# Shaping a nanobody against SdhE

The target is the FAD assembly factor SdhE from Methyloligella.

Target sequence: MSETLELRRRRALYRATHRGSKEMDFLLGRYAGEAIGAMDDGDLTVLERLIDAPDPLLAECIYEGTRLGDAELDSLLGEIRRFHGFPAEPPQELTKN

Starting nanobody, numbered sequentially rather than by an antibody scheme: QVQLVESGGGLVQPGGSLRLSCAASGFISDIFVMGWYRQAPGKQRELVARFYFSGGTHYADSVKGRFTISGDNAKNTVYLQMNSLKPEDTAVYYCNAILIDYSGGPSLKFYWGQGTQVTVSS

Modelled complex:
Amino acid sequence: MSETLELRRRRALYRATHRGSKEMDFLLGRYAGEAIGAMDDGDLTVLERLIDAPDPLLAECIYEGTRLGDAELDSLLGEIRRFHGFPAEPPQELTKN
Amino acid sequence: QVQLVESGGGLVQPGGSLRLSCAASGFISDIFVMGWYRQAPGKQRELVARFYFSGGTHYADSVKGRFTISGDNAKNTVYLQMNSLKPEDTAVYYCNAILIDYSGGPSLKFYWGQGTQVTVSS
């Protein structure tokens, strides 16, 4: 790869902060702004895959705790939820009786 | 500070309808989500519906097709139309809002209303 790690980080941060809505810019962009300086190439690959997902799906995952079914993406979504103060996972009682 | 005021609860017979309202007031900058949770006696609080001000809604499976959430961005208000009510819908219904608070640097804040009682009884 001819791209430096720092250039890759800046591009991912730009994509996370320019989603086209205040809500998604805040949810993804604030997390990325705090976390991206510590990400290696592997971490960035996971972040980039999450960034490619549609905003309505990402919002559902962040607000409701819906899992995508991919261990790395779900772990990253958990970090994002924790960063914003959402519960680590919904208790069974928060969804249905 | 933000305050949520619910209204519209009451007693209805099975098959009846109610419409809940929740208005957010105070210093409000960016509300992302408003929604409704409910808590029946002896049970944990559960999500009923959410209204995303950016677009979209979410419903618990137990209320899909019977309940409709809608919002009015200009009034910072959400409504829950509850049709075909059943005894198991009996609960205290709580409004919730998620918004950005800029007062100490941007952060999410979570607000809850005091609750409104819905009782479905024959």

Nothing here is measured in a laboratory: structures and outcomes alike come from computational prediction.

## The CDR3 and CDR1 loops

The I100Y/F110Y candidate is predicted to associate far less readily than the template, the best design so far and at this point the starting nanobody. In the template, binder I100 rests on target F26, and binder F110 on target G85 and F86. The candidate has no reliable pose. Either new hydroxyl might be hard to bury, but the two swaps cannot be judged separately.

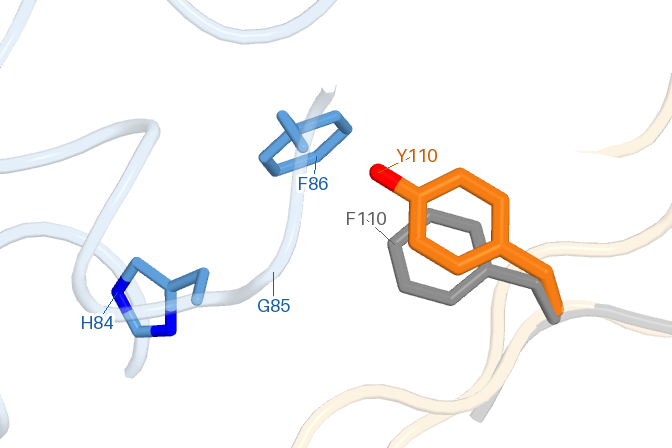
F110Y near target H84, G85 and F86, laid onto the template's pose, with the old side chain gray, the new one orange and target residues blue. The close-ups each come from a single predicted structure, whose polar contacts are dashed; a bond that most other predictions lack is treated as absent in the text.

With S103G, the binder's hold on the target is expected to stay about the same. Neither serine nor glycine makes a lasting contact from this CDR3 position, and the template is kept.

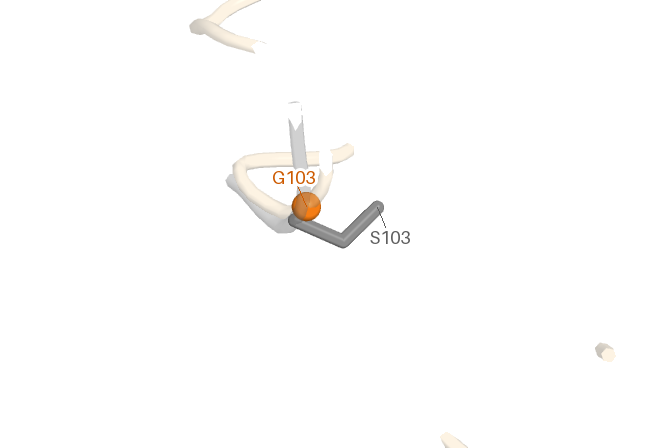
S103G, with no target residue close enough to draw.

The S29D/D30E/I100V candidate is modelled as about as good a binder as the template, which stays. The pose shifts, yet binder E30 preserves the salt bridge to target K22, and V100 still meets target F26. Binder position 29 remains out of contact. The conserved charge and hydrophobicity probably explain the tolerance.

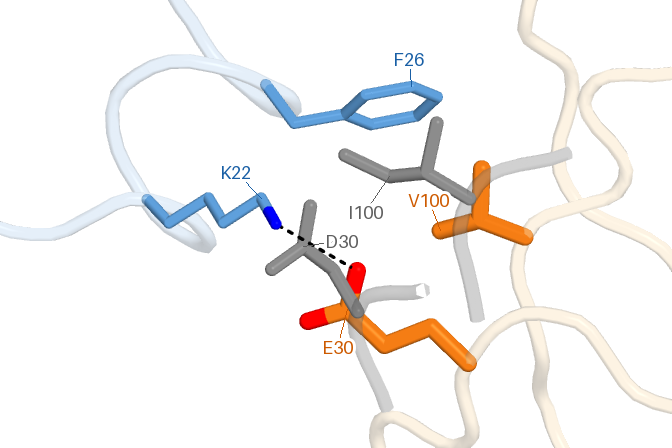
D30E and I100V beside target K22 and F26.

The L108Y complex is predicted to hold together far less tightly than the template's. Binder L108 sits among target F26, H84 and F86, and with tyrosine no dependable pose emerges. A rigid, polar-tipped ring may be too much for a space that accommodates leucine.

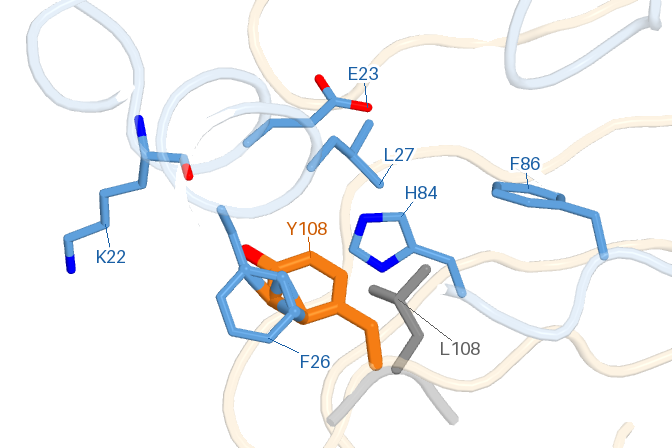
L108Y among target K22, E23, F26, L27, H84 and F86.

## CDR2 and the surrounding surface

Following R50N, the target is expected to be bound worse than by the template. Binder R50 lies against target Y63 and E64 and forms a salt bridge with the latter. Short, neutral asparagine cannot supply that pairing, a likely reason the pose becomes uncertain.

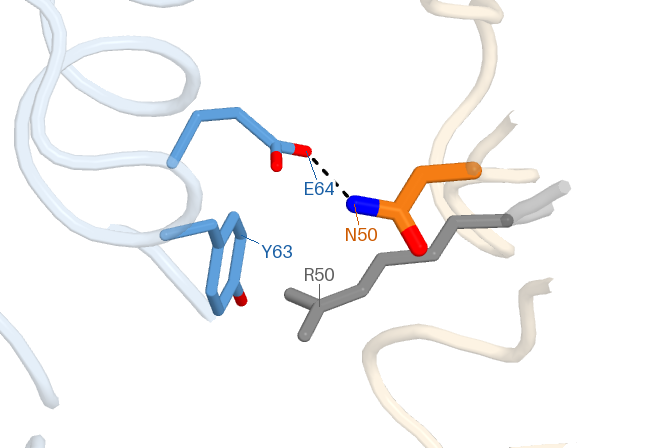
R50N beside target Y63 and E64.

The D30Q/R50N/Y52I candidate is computed to associate far less readily than the template. It has no convincing pose, and it removes the binder groups that form salt bridges with target K22 and E64, along with the Y52 hydroxyl that bonds to target E64. R50N is already costly alone, and the shares of the other swaps are unresolved.

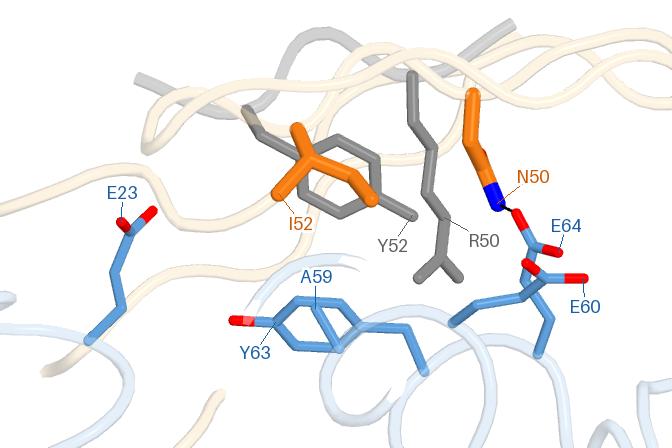
Y52I and R50N near target E23, A59, E60, Y63 and E64.

With Y52G/P106L, the binder's hold is predicted to tighten, and this candidate becomes the template. Binder G52 gives up the tyrosine's contacts with target Y63 and E64 and only grazes target E23. Binder L106 leaves target F26 for R30, which it also engages through a backbone hydrogen bond.

The pose shifts: binder F32 reaches target L27, and the binder's framework residue Y37 hydrogen-bonds to target E64, while the salt bridge from binder D30 to target K22 disappears. Removing a bulky ring may let the nanobody settle differently.

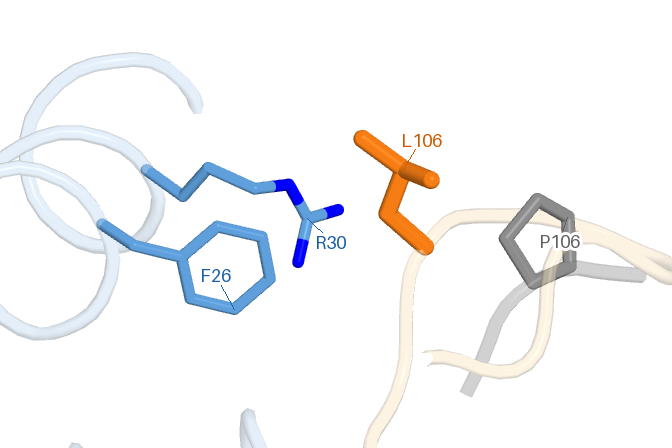
P106L beside target F26 and R30, with the old binder laid onto the new pose.

The S29D candidate is modelled as binding about as well as the template and is not carried forward. Binder position 29 again makes no stable contact. Elsewhere, binder S54 loses its hydrogen bonds to target E23 and binder Q44 meets target Q92, with little net effect.

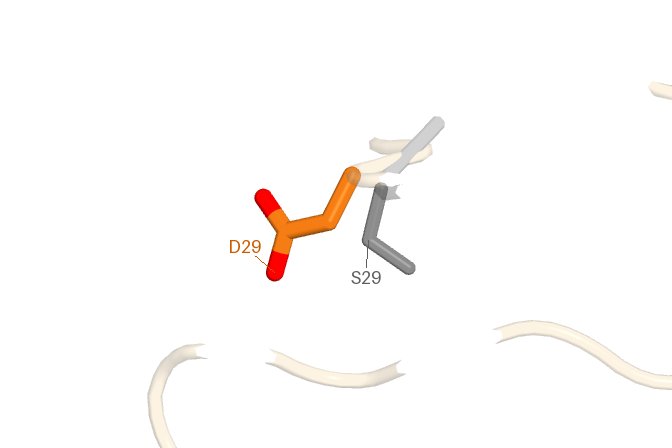
S29D, with no target residue near enough to show.

The R50F/F110Y complex is predicted to be far looser than the template's and has no trustworthy pose. Phenylalanine removes the charge that pairs with target E64, while tyrosine adds a hydroxyl near target G85 and F86. Either could be responsible.

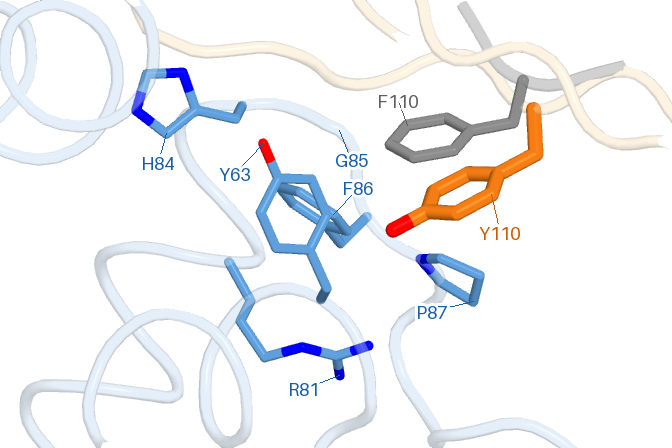
F110Y, laid onto the template's pose, near target Y63, R81, H84, G85, F86 and P87.

## CDR3 position 106 and its neighbours

Following L106P, the target is expected to be bound better, and the candidate becomes the template. Binder P106 keeps the backbone hydrogen bond to target R30 and lies against both target F26 and R30. Proline may also steady the loop. Only Y52G now separates the template from the start, so the glycine accounts for the predicted gain so far.

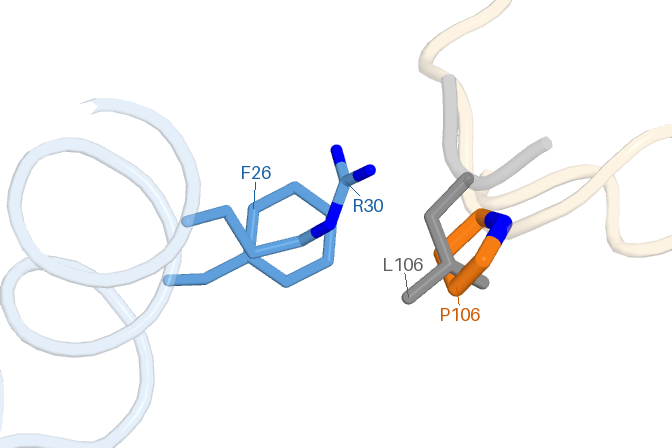
L106P beside target F26 and R30.

The F53Y/I100V/P106Y candidate is predicted to associate more readily than the template and replaces it. Binder position 53, previously without a lasting contact, now lies against target K22 and E23, with a backbone hydrogen bond to E23. Binder V100 stays on target F26.

Binder Y106 spans target F26, R30, F83 and H84 and hydrogen-bonds to H84, while binder L108 regains a backbone hydrogen bond to that histidine. A broad ring with a polar tip plausibly suits this partly aromatic, partly polar patch, though this candidate alone cannot apportion the credit.

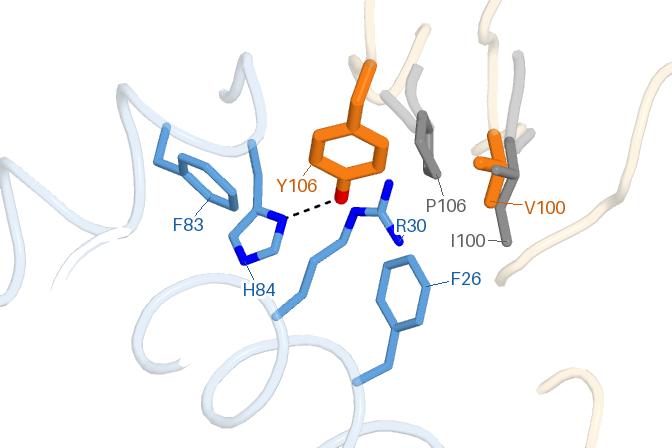
P106Y and I100V near target F26, R30, F83 and H84, with the old binder laid onto the new pose.

With Y53R/Y106F, the binder's hold is expected to loosen greatly. The pose shifts, and binder R53 only brushes target E23 and E64. Binder F106 abandons target R30, F83 and H84 and lies against K22, E23 and F26. The missing hydroxyl may have anchored the ring, but the arginine could also drive the change.

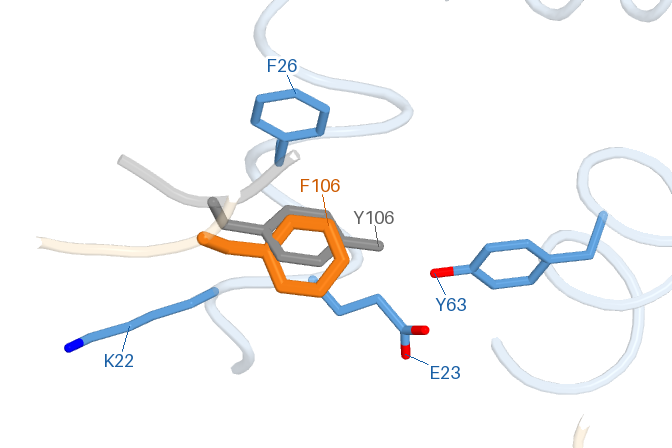
Y106F near target K22, E23, F26 and Y63, with the old binder laid onto the new pose.

The F32W/Y106S/S107T candidate is modelled as a far worse binder than the template. Binder W32 touches target K22 but loses L27. Binder S106 hydrogen-bonds to target R30 without reaching F83 or H84, and binder positions 107 and 108 lose their hydrogen bonds to the backbone of target H84. Losing this grip on the histidine may matter, although no swap is isolated.

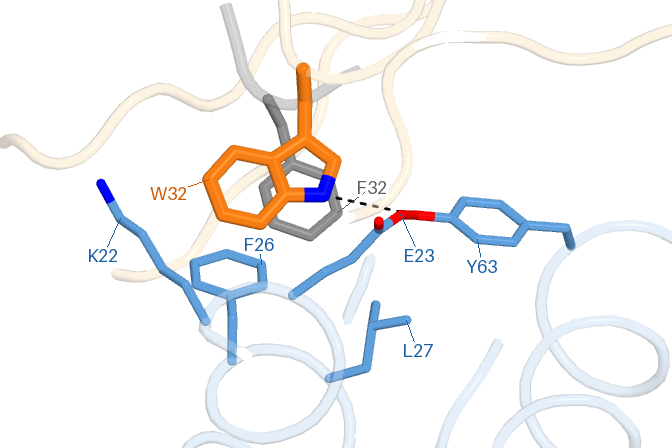
F32W among target K22, E23, F26, L27 and Y63.

## Across the three loops

The R50Y/F110W complex is predicted to be far less tight than the template's, with no reliable pose. The salt bridge to target E64 is again impossible, and tryptophan may crowd the target's G85, F86 and P87, where binder F110 lies. The two effects cannot be separated.

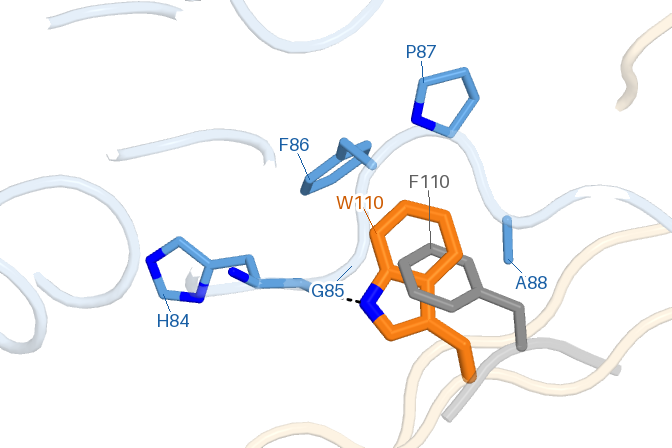
F110W beside target H84, G85, F86, P87 and A88.

Following S54R, the target is expected to be bound worse than by the template. Binder R54 still touches target K22, but both of the serine's hydrogen bonds to target E23 vanish, as does the one from binder Y53. Since the serine's bonds are also lost with S29D at little cost, arginine's bulk or its charge beside the lysine may be the greater problem.

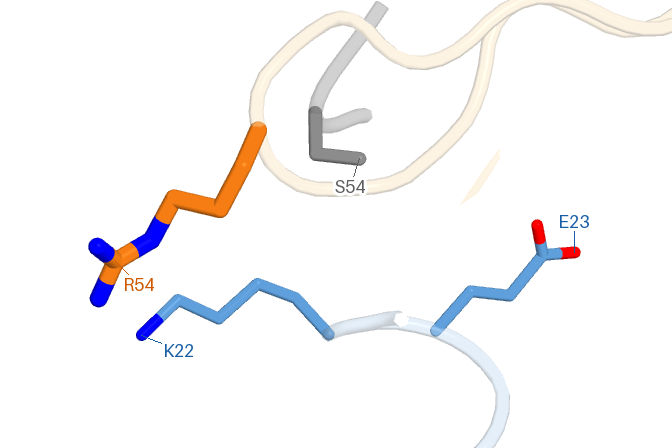
S54R beside target K22 and E23.

The R50Y/L108K candidate is computed to associate far less readily than the template, and its pose is uncertain. It removes the charge opposite target E64 and introduces one where leucine meets target H84 and F86. Both are plausible liabilities, and each position is sensitive when changed alone.

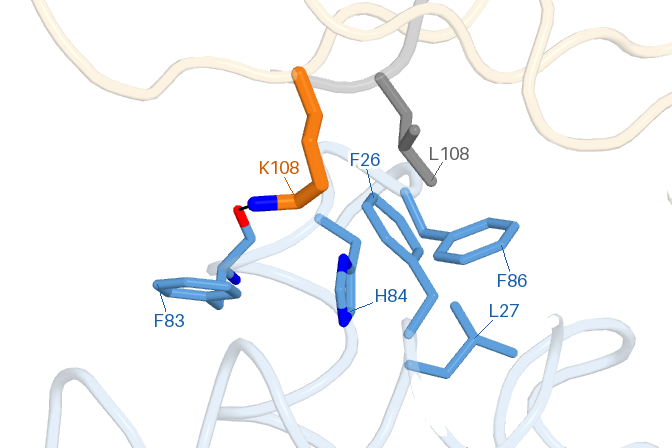
L108K among target F26, L27, F83, H84 and F86.

With F32M, the binder's hold is predicted to loosen greatly. Binder F32 covers target E23, F26 and L27, whereas methionine meets F26 and Y63 in a shifted pose. Binder S54 also loses its hydrogen bonds to target E23. A flexible chain apparently cannot replace the flat phenyl ring.

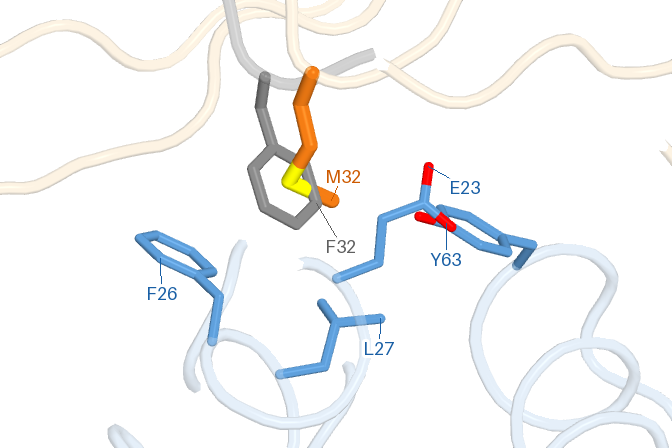
F32M near target E23, F26, L27 and Y63.

The Y106P candidate is modelled as a worse binder than the template, which stays. The pose shifts, and proline retains target F26 and R30 but not F83 or H84. Binder L108 also loses its backbone hydrogen bond to target H84. This single swap shows that Y106 itself contributes to the predicted binding.

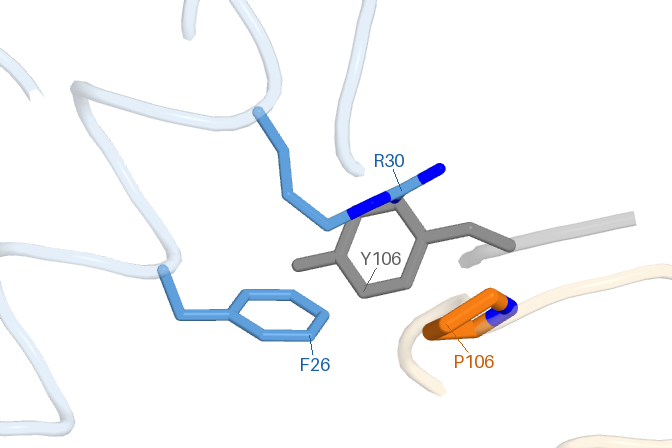
Y106P beside target F26 and R30, with the old binder laid onto the new pose.

## What SdhE wants from a binder

The best design carries Y52G/F53Y/I100V/P106Y. It has a confidently modelled interface and is predicted to bind far better than the start.

Final sequence: QVQLVESGGGLVQPGGSLRLSCAASGFISDIFVMGWYRQAPGKQRELVARFGYSGGTHYADSVKGRFTISGDNAKNTVYLQMNSLKPEDTAVYYCNAILVDYSGGYSLKFYWGQGTQVTVSS

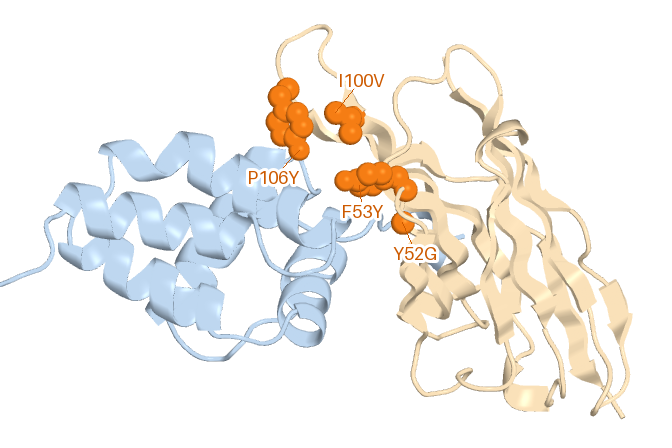
The whole final complex, with the target pale blue, the binder pale orange and side chains that differ from the start as orange spheres.

The predictions favor well-fitted hydrophobic side chains around target F26 and the stretch from F83 to P87. On the binder, that means phenylalanine at 32, valine or isoleucine at 100, leucine at 108, and tyrosine at 106, where it can hydrogen-bond to target H84. Phenylalanine at 110 is the cautious choice, although its replacements are tested only alongside other swaps.

Opposite target Y63 and E64, they favor arginine at binder position 50 and glycine rather than tyrosine at 52. Beside target K22 and E23, they favor serine over arginine at binder position 54. Binder Y53 fits there too, though its own contribution is not isolated.

The swaps to avoid are those that remove the binder's charge at 50, put a ring or possibly a charge at 108, or give up the ring at 32 or 106. Binder positions 29 and 103 appear tolerant, and the starting salt bridge to target K22 appears dispensable.